# Side-chain replacements in a nanobody against an ECF sigma factor

## The starting design

The starting design was a 122-residue nanobody (VHH) modelled against a helical surface of an ECF-subfamily RNA polymerase sigma-70 factor from Sphingobacteriaceae. Nothing was measured in the laboratory; all structures and outcomes were computed.

Target sequence: MSIQSENIDVVSGLRQGKNHALTILFDRYFTSLCHFATRLVQDSEDAKDIVLVTFNKLWNSRENFHSEQNIKSFLYIAVKNACFDFLKVNGRRLAHHESFSTLDEINEGDFELRQVETELLRKIYEEAAKLPEKCRKVFELTYLEELNSSEIAQQLNISISNVTSQRARAIQLLKIALLDQDLLFFYFLLLTLNRKV

Starting nanobody: QVQLQESGGGLVQAGGSLRLSCAASGTISDSYVMGWYRQAPGKERELVAGILFGGITFYADSVKGRFTISRDNAKNTVYLQMNSLKPEDTAVYYCAVTSPGRLYSSRGADYWGQGTQVTVSS

Residues are numbered sequentially along each chain, without an antibody numbering scheme. In the binder's CDR2, Phe53, Ile56 and Phe58 covered a largely hydrophobic patch formed by target Leu22, Phe26, Leu52, Phe55, Asn56 and Trp59. In CDR3, Pro100 rested on target Leu52, Val53 and Asn56, while binder Leu103, Tyr104 and Ser105 made backbone hydrogen bonds to target Asp49.

## L103F and Y104K

The first design combined L103F and Y104K in CDR3, which were predicted to worsen binding greatly. Binder Leu103 had touched target Leu52, and Tyr104 had lain across target Glu45, Lys48, Asp49 and Leu52. The variant could not be placed reliably. Although lysine might seem suited to the nearby acids, it lacks tyrosine's broad ring, a possible cost that could not be separated from the effect of L103F.

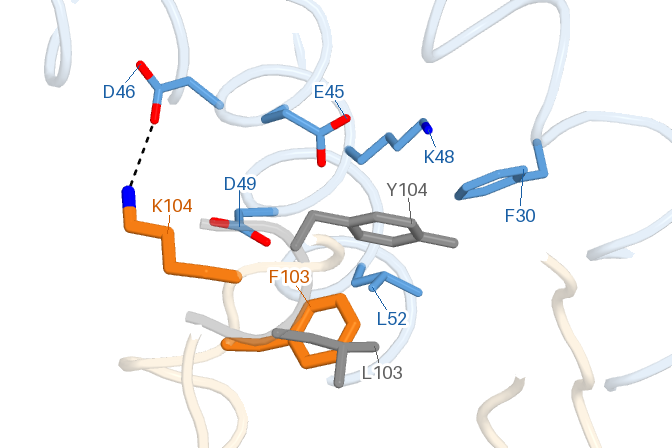
L103F and Y104K near target Glu45, Lys48, Asp49 and Leu52, with old side chains in gray, new ones in orange and target residues in blue. Each close-up shows one of several predicted models, with close polar atoms joined by dashes; the text counts only contacts that most of the models share.

## F53W and P100R

With F53W and P100R, the binder ranked below the starting design in predicted binding. Trp53 kept target Asn56 and Trp59 but lost Leu22 and Phe55, so the larger ring reached less of the patch. Arg100 only grazed target Val53, giving up the proline's packing, and binder Tyr104 stopped packing against target Asp49. Either replacement may have fitted poorly, and neither was kept.

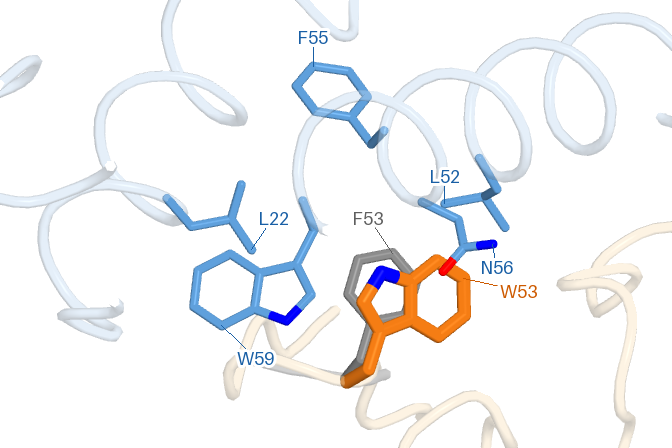
F53W beside target Leu22, Phe55, Asn56 and Trp59.

## G55V and L103Y

Our model estimated that G55V with L103Y boosted binding. Binder Gly55 had made no lasting contact, whereas valine reached target Asn19, and binder Phe53 gained a backbone hydrogen bond to the same residue. Tyr103 preserved the leucine's contacts with target Asp49 and Leu52. The new contacts suggested a gain in CDR2, although the replacements were not tested separately. Both were carried forward.

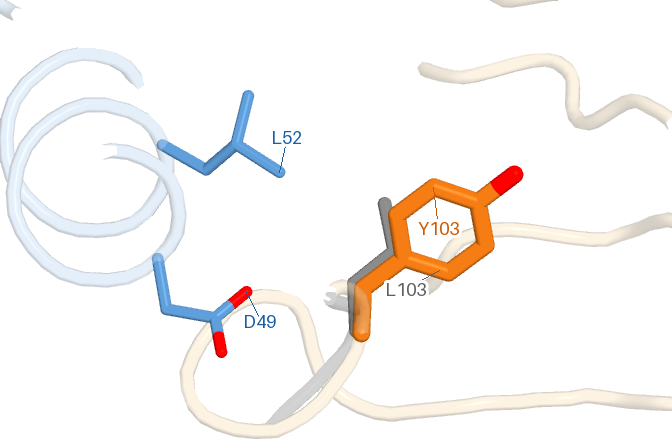
L103Y beside target Asp49 and Leu52.

## L52P and P100W

When L52P and P100W were introduced into the best design so far, predicted binding was greatly weakened. Binder Pro52 packed against target Leu52, which the leucine had only brushed, and Trp100 added target Asn56 to the proline's contacts with Leu52 and Val53. Binder Phe53 and Phe58 reached target Phe55 and Phe30, respectively, and binder Arg107 formed a salt bridge with target Asp43. The hydrogen bond to target Asn19 was lost, but the contacts did not explain so large a decline. Moving prolines into and out of loops may have strained them.

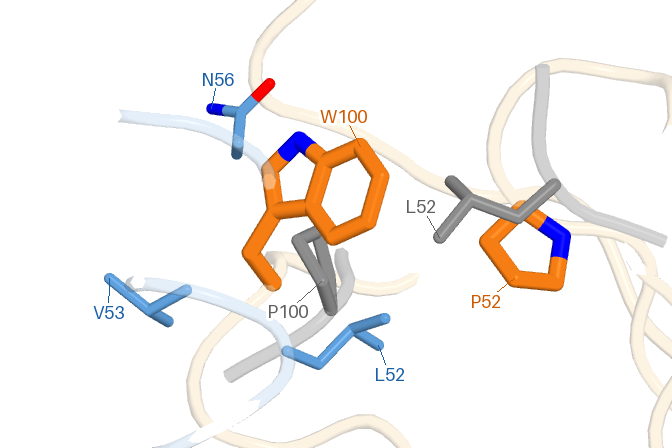
L52P and P100W near target Leu52, Val53 and Asn56.

## S31T and G101K

A design with S31T and G101K was evaluated and was expected to bind far more weakly than the best design so far. Binder Ser31 in CDR1 had lightly touched target Asn56, and Gly101 had skimmed target Asp49 and Val53. No dependable pose emerged. The glycine may have provided clearance or a backbone shape unavailable to lysine, though the branched threonine could also have interfered.

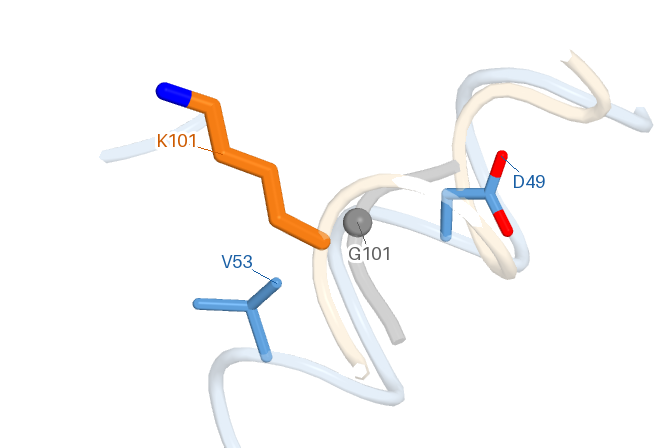
G101K laid onto the earlier design's pose, near target Asp49 and Val53.

## F53L and I56L

Next came F53L and I56L, which were predicted to improve binding. Binder Leu53 retained target Leu22 and Trp59 while giving up the packing on Asn56 and the hydrogen bond to Asn19. Leu56 covered target Leu22 and Phe26, as isoleucine had, and binder Leu52 settled against target Leu52. The leucines may have matched the shape of the hydrophobic patch better, although the contacts alone did not show why. Both were carried forward.

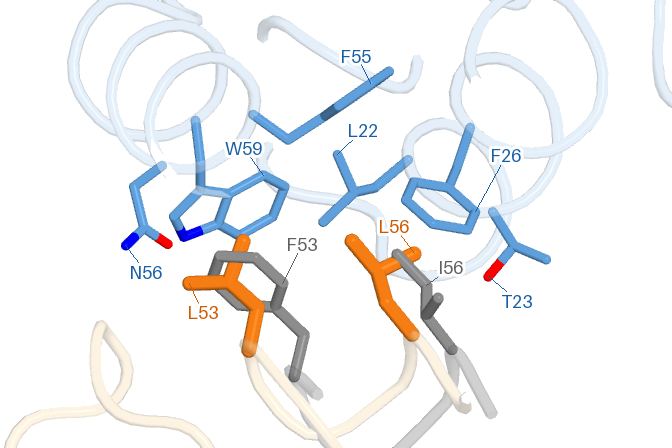
F53L and I56L against target Leu22, Phe26, Asn56 and Trp59.

## L56I and F58L

With L56I and F58L, the binder ranked alongside the best design so far in predicted binding. Ile56 still met target Leu22 and Phe26, and Leu58 kept the phenylalanine's contacts with target Phe26 and Leu52. An aromatic ring thus appeared dispensable at binder position 58, at least in this pairing. The replacements were not adopted.

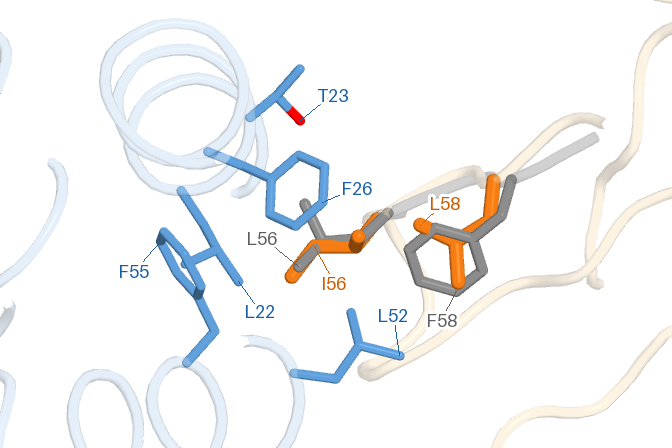
L56I and F58L against target Leu22, Phe26 and Leu52.

## L52R and Y104R

Our model estimated that L52R with Y104R sharply diminished binding. Binder Leu52 had rested on target Leu52 and Asn56, and Tyr104 had spanned the target helix from Glu45 to Leu52. With arginines at both positions, the nanobody had no reliable placement. Long, charged side chains probably substituted poorly for these packing surfaces, even with acidic residues close to CDR3.

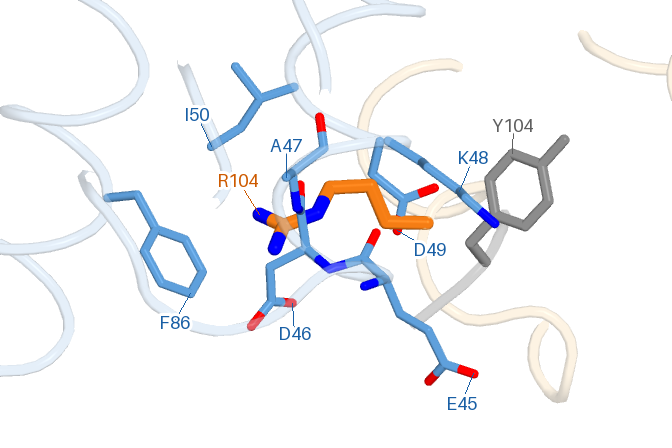
Y104R laid onto the earlier design's pose, near target Glu45, Asp46, Lys48 and Asp49.

## L52E and V55T

When L52E and V55T were introduced, modelled binding fell far below that of the best design so far, and the pose became uncertain. Binder Leu52 had contacted target Leu52 and Asn56, and Val55 had contacted target Asn19. Threonine is close to valine in shape, whereas glutamate would put a charge against a target leucine, making L52E the likelier cause.

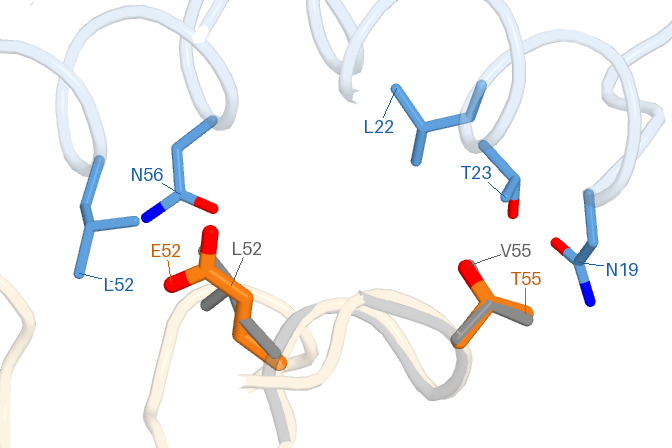
L52E and V55T laid onto the earlier design's pose, near target Asn19, Thr23, Leu52 and Asn56.

## L56F and G101R

L56F and G101R were evaluated together, and this binder was predicted to bind far more weakly than the best design so far. Binder Leu56 had fitted against target Leu22 and Phe26, while Gly101 had just reached target Asp49 and Val53. Both replacements added bulk, so crowding was plausible, but there was no trustworthy pose in which to check it.

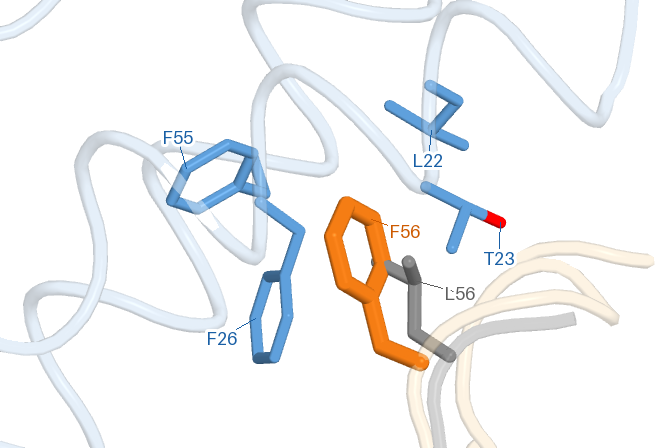
L56F laid onto the earlier design's pose, near target Leu22, Thr23, Phe26 and Phe55.

## L53G and F58W

The next pair, L53G and F58W, greatly worsened computed binding. Glycine removed the binder side chain that had covered target Leu22 and Trp59, and binder Ser31 lost a backbone hydrogen bond to target Asn56. Trp58 maintained contact with target Phe26 and Leu52. The uncovered hydrophobic surface offered the simplest explanation, although the larger ring might have contributed.

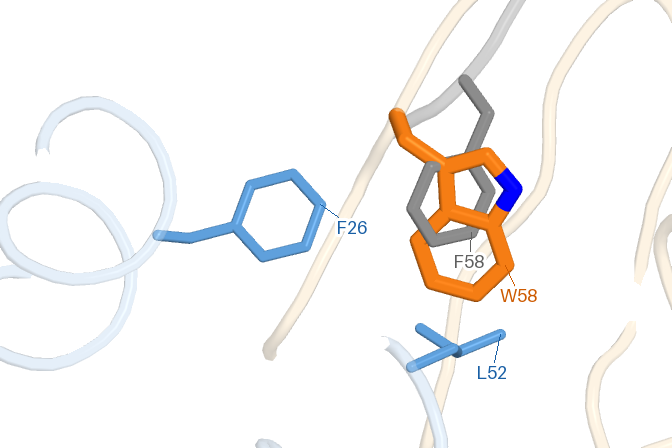
F58W against target Phe26 and Leu52.

## V55T and S99D

With V55T and S99D, the binder ranked above the best design so far in predicted binding. Thr55 kept the valine's packing on target Asn19 and added a hydrogen bond to target Thr23, as its hydroxyl group allows. Neither serine nor aspartate at binder position 99 made steady contact, and binder Tyr104 lost its packing on target Asp49. The new bond was a plausible source of the gain, though an indirect effect of Asp99 remained possible. The result also pointed further to L52E as the cause of the earlier decline. Both V55T and S99D were carried forward.

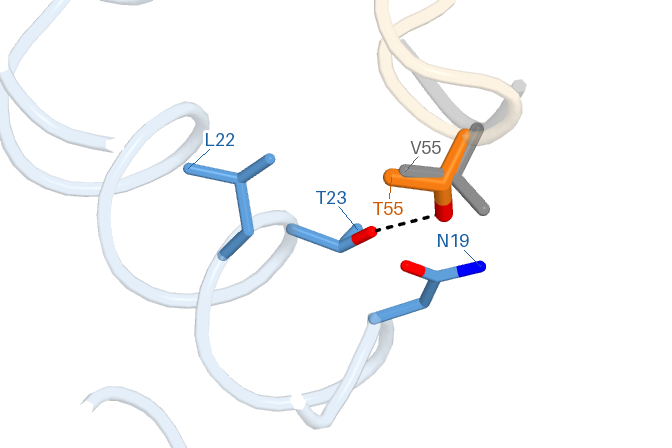
V55T beside target Asn19, Leu22 and Thr23.

## L56F and Y104V

Our model estimated that L56F with Y104V greatly diminished binding, and it found no convincing pose. Valine was probably too short to replace the binder tyrosine across target Glu45, Lys48 and Leu52. Phenylalanine may also have been too large for the leucine's place against target Leu22 and Phe26, but it was not tested alone.

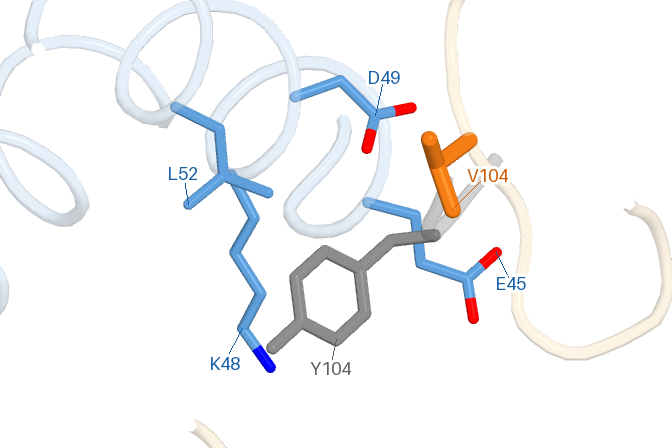
Y104V laid onto the earlier design's pose, near target Glu45, Lys48, Asp49 and Leu52.

## L56I and F58K

When L56I and F58K were introduced into the best design so far, predicted binding was severely weakened. Ile56 held target Leu22 and Phe26, but Lys58 lost the phenylalanine's contacts with target Phe26 and Leu52. New packing of binder Leu52 on target Asn56, and of Tyr104 on target Phe30 and Asp49, did not compensate. Because L56I had been tolerated with F58L, the loss of a hydrophobic residue at position 58 was the probable cause.

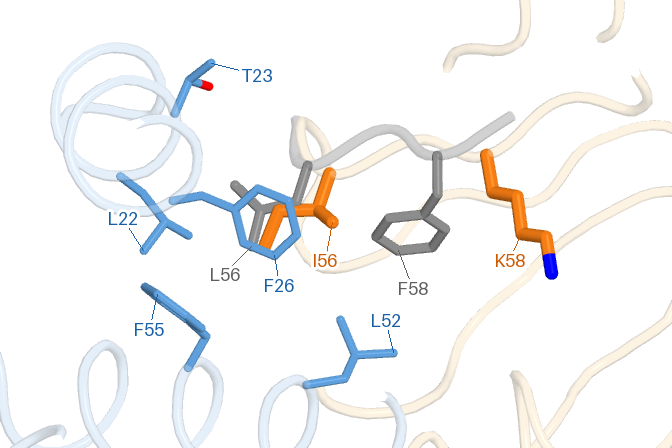
L56I and F58K near target Leu22, Phe26 and Leu52.

## L56K and P100W

A design with L56K and P100W was evaluated and was expected to bind much more weakly than the best design so far. Its position on the target was unresolved. Lysine would bring a charge to the leucine's site on target Leu22 and Phe26, while tryptophan replaced a compact proline on target Val53. Either change could have disrupted the fit.

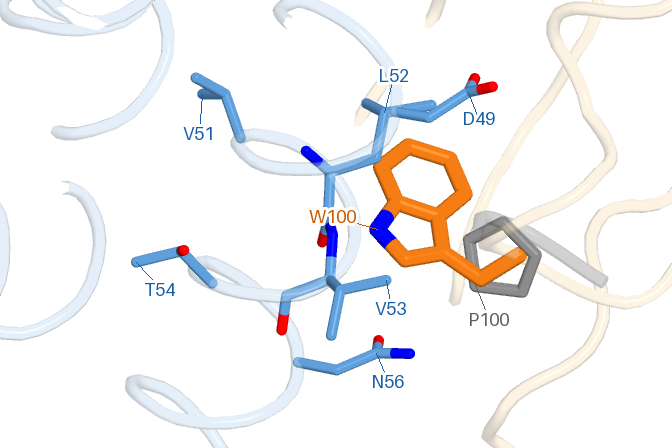
P100W laid onto the earlier design's pose, near target Leu52, Val53 and Asn56.

## L53V and Y104P

L53V and Y104P, considered together, were predicted to worsen binding greatly and gave no reliable complex. The shorter valine may not have reached target Leu22 and Trp59 as leucine had. Proline removed both the ring and the backbone amide hydrogen of binder Tyr104, threatening its packing along the helix and its hydrogen bond to target Asp49.

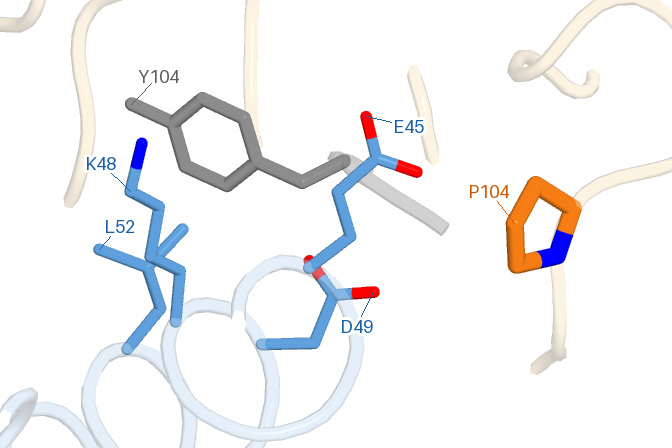
Y104P laid onto the earlier design's pose, near target Glu45, Lys48, Asp49 and Leu52.

## The final design and the target's preferences

The best design overall was the one obtained with V55T and S99D. It differed from the start by F53L, G55T, I56L, S99D and L103Y, had a confidently modelled interface and ranked far higher in predicted binding.

Final nanobody: QVQLQESGGGLVQAGGSLRLSCAASGTISDSYVMGWYRQAPGKERELVAGILLGTLTFYADSVKGRFTISRDNAKNTVYLQMNSLKPEDTAVYYCAVTDPGRYYSSRGADYWGQGTQVTVSS

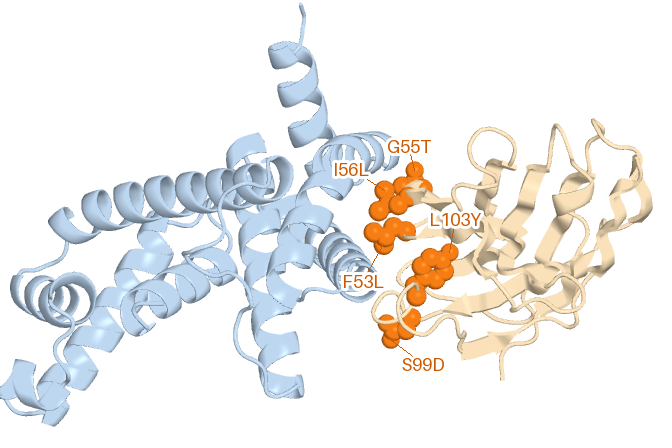
The final complex, with the target in pale blue, the binder in pale orange and side chains that differ from the start as orange spheres.

In the binder's CDR2, the predictions favored leucines at positions 52, 53 and 56 and phenylalanine or leucine at 58, covering target Leu22, Phe26, Leu52 and Trp59. At the polar edge of that patch, they favored a small hydrogen-bonding residue, Thr55, beside target Asn19 and Thr23. Binder Ser31 supplied a backbone hydrogen bond to target Asn56. In CDR3, they favored keeping Pro100 on target Val53, glycine at 101 and tyrosines at 103 and 104, with binder residues 103 to 105 hydrogen-bonded to target Asp49.

Because every replacement was paired with another, preferences at single positions remained inferences. The predictions argued against charge at binder positions 52, 56 and 58, side chains smaller than leucine at 53, added bulk at 56, 100 or 101, and loss of the tyrosine at 104.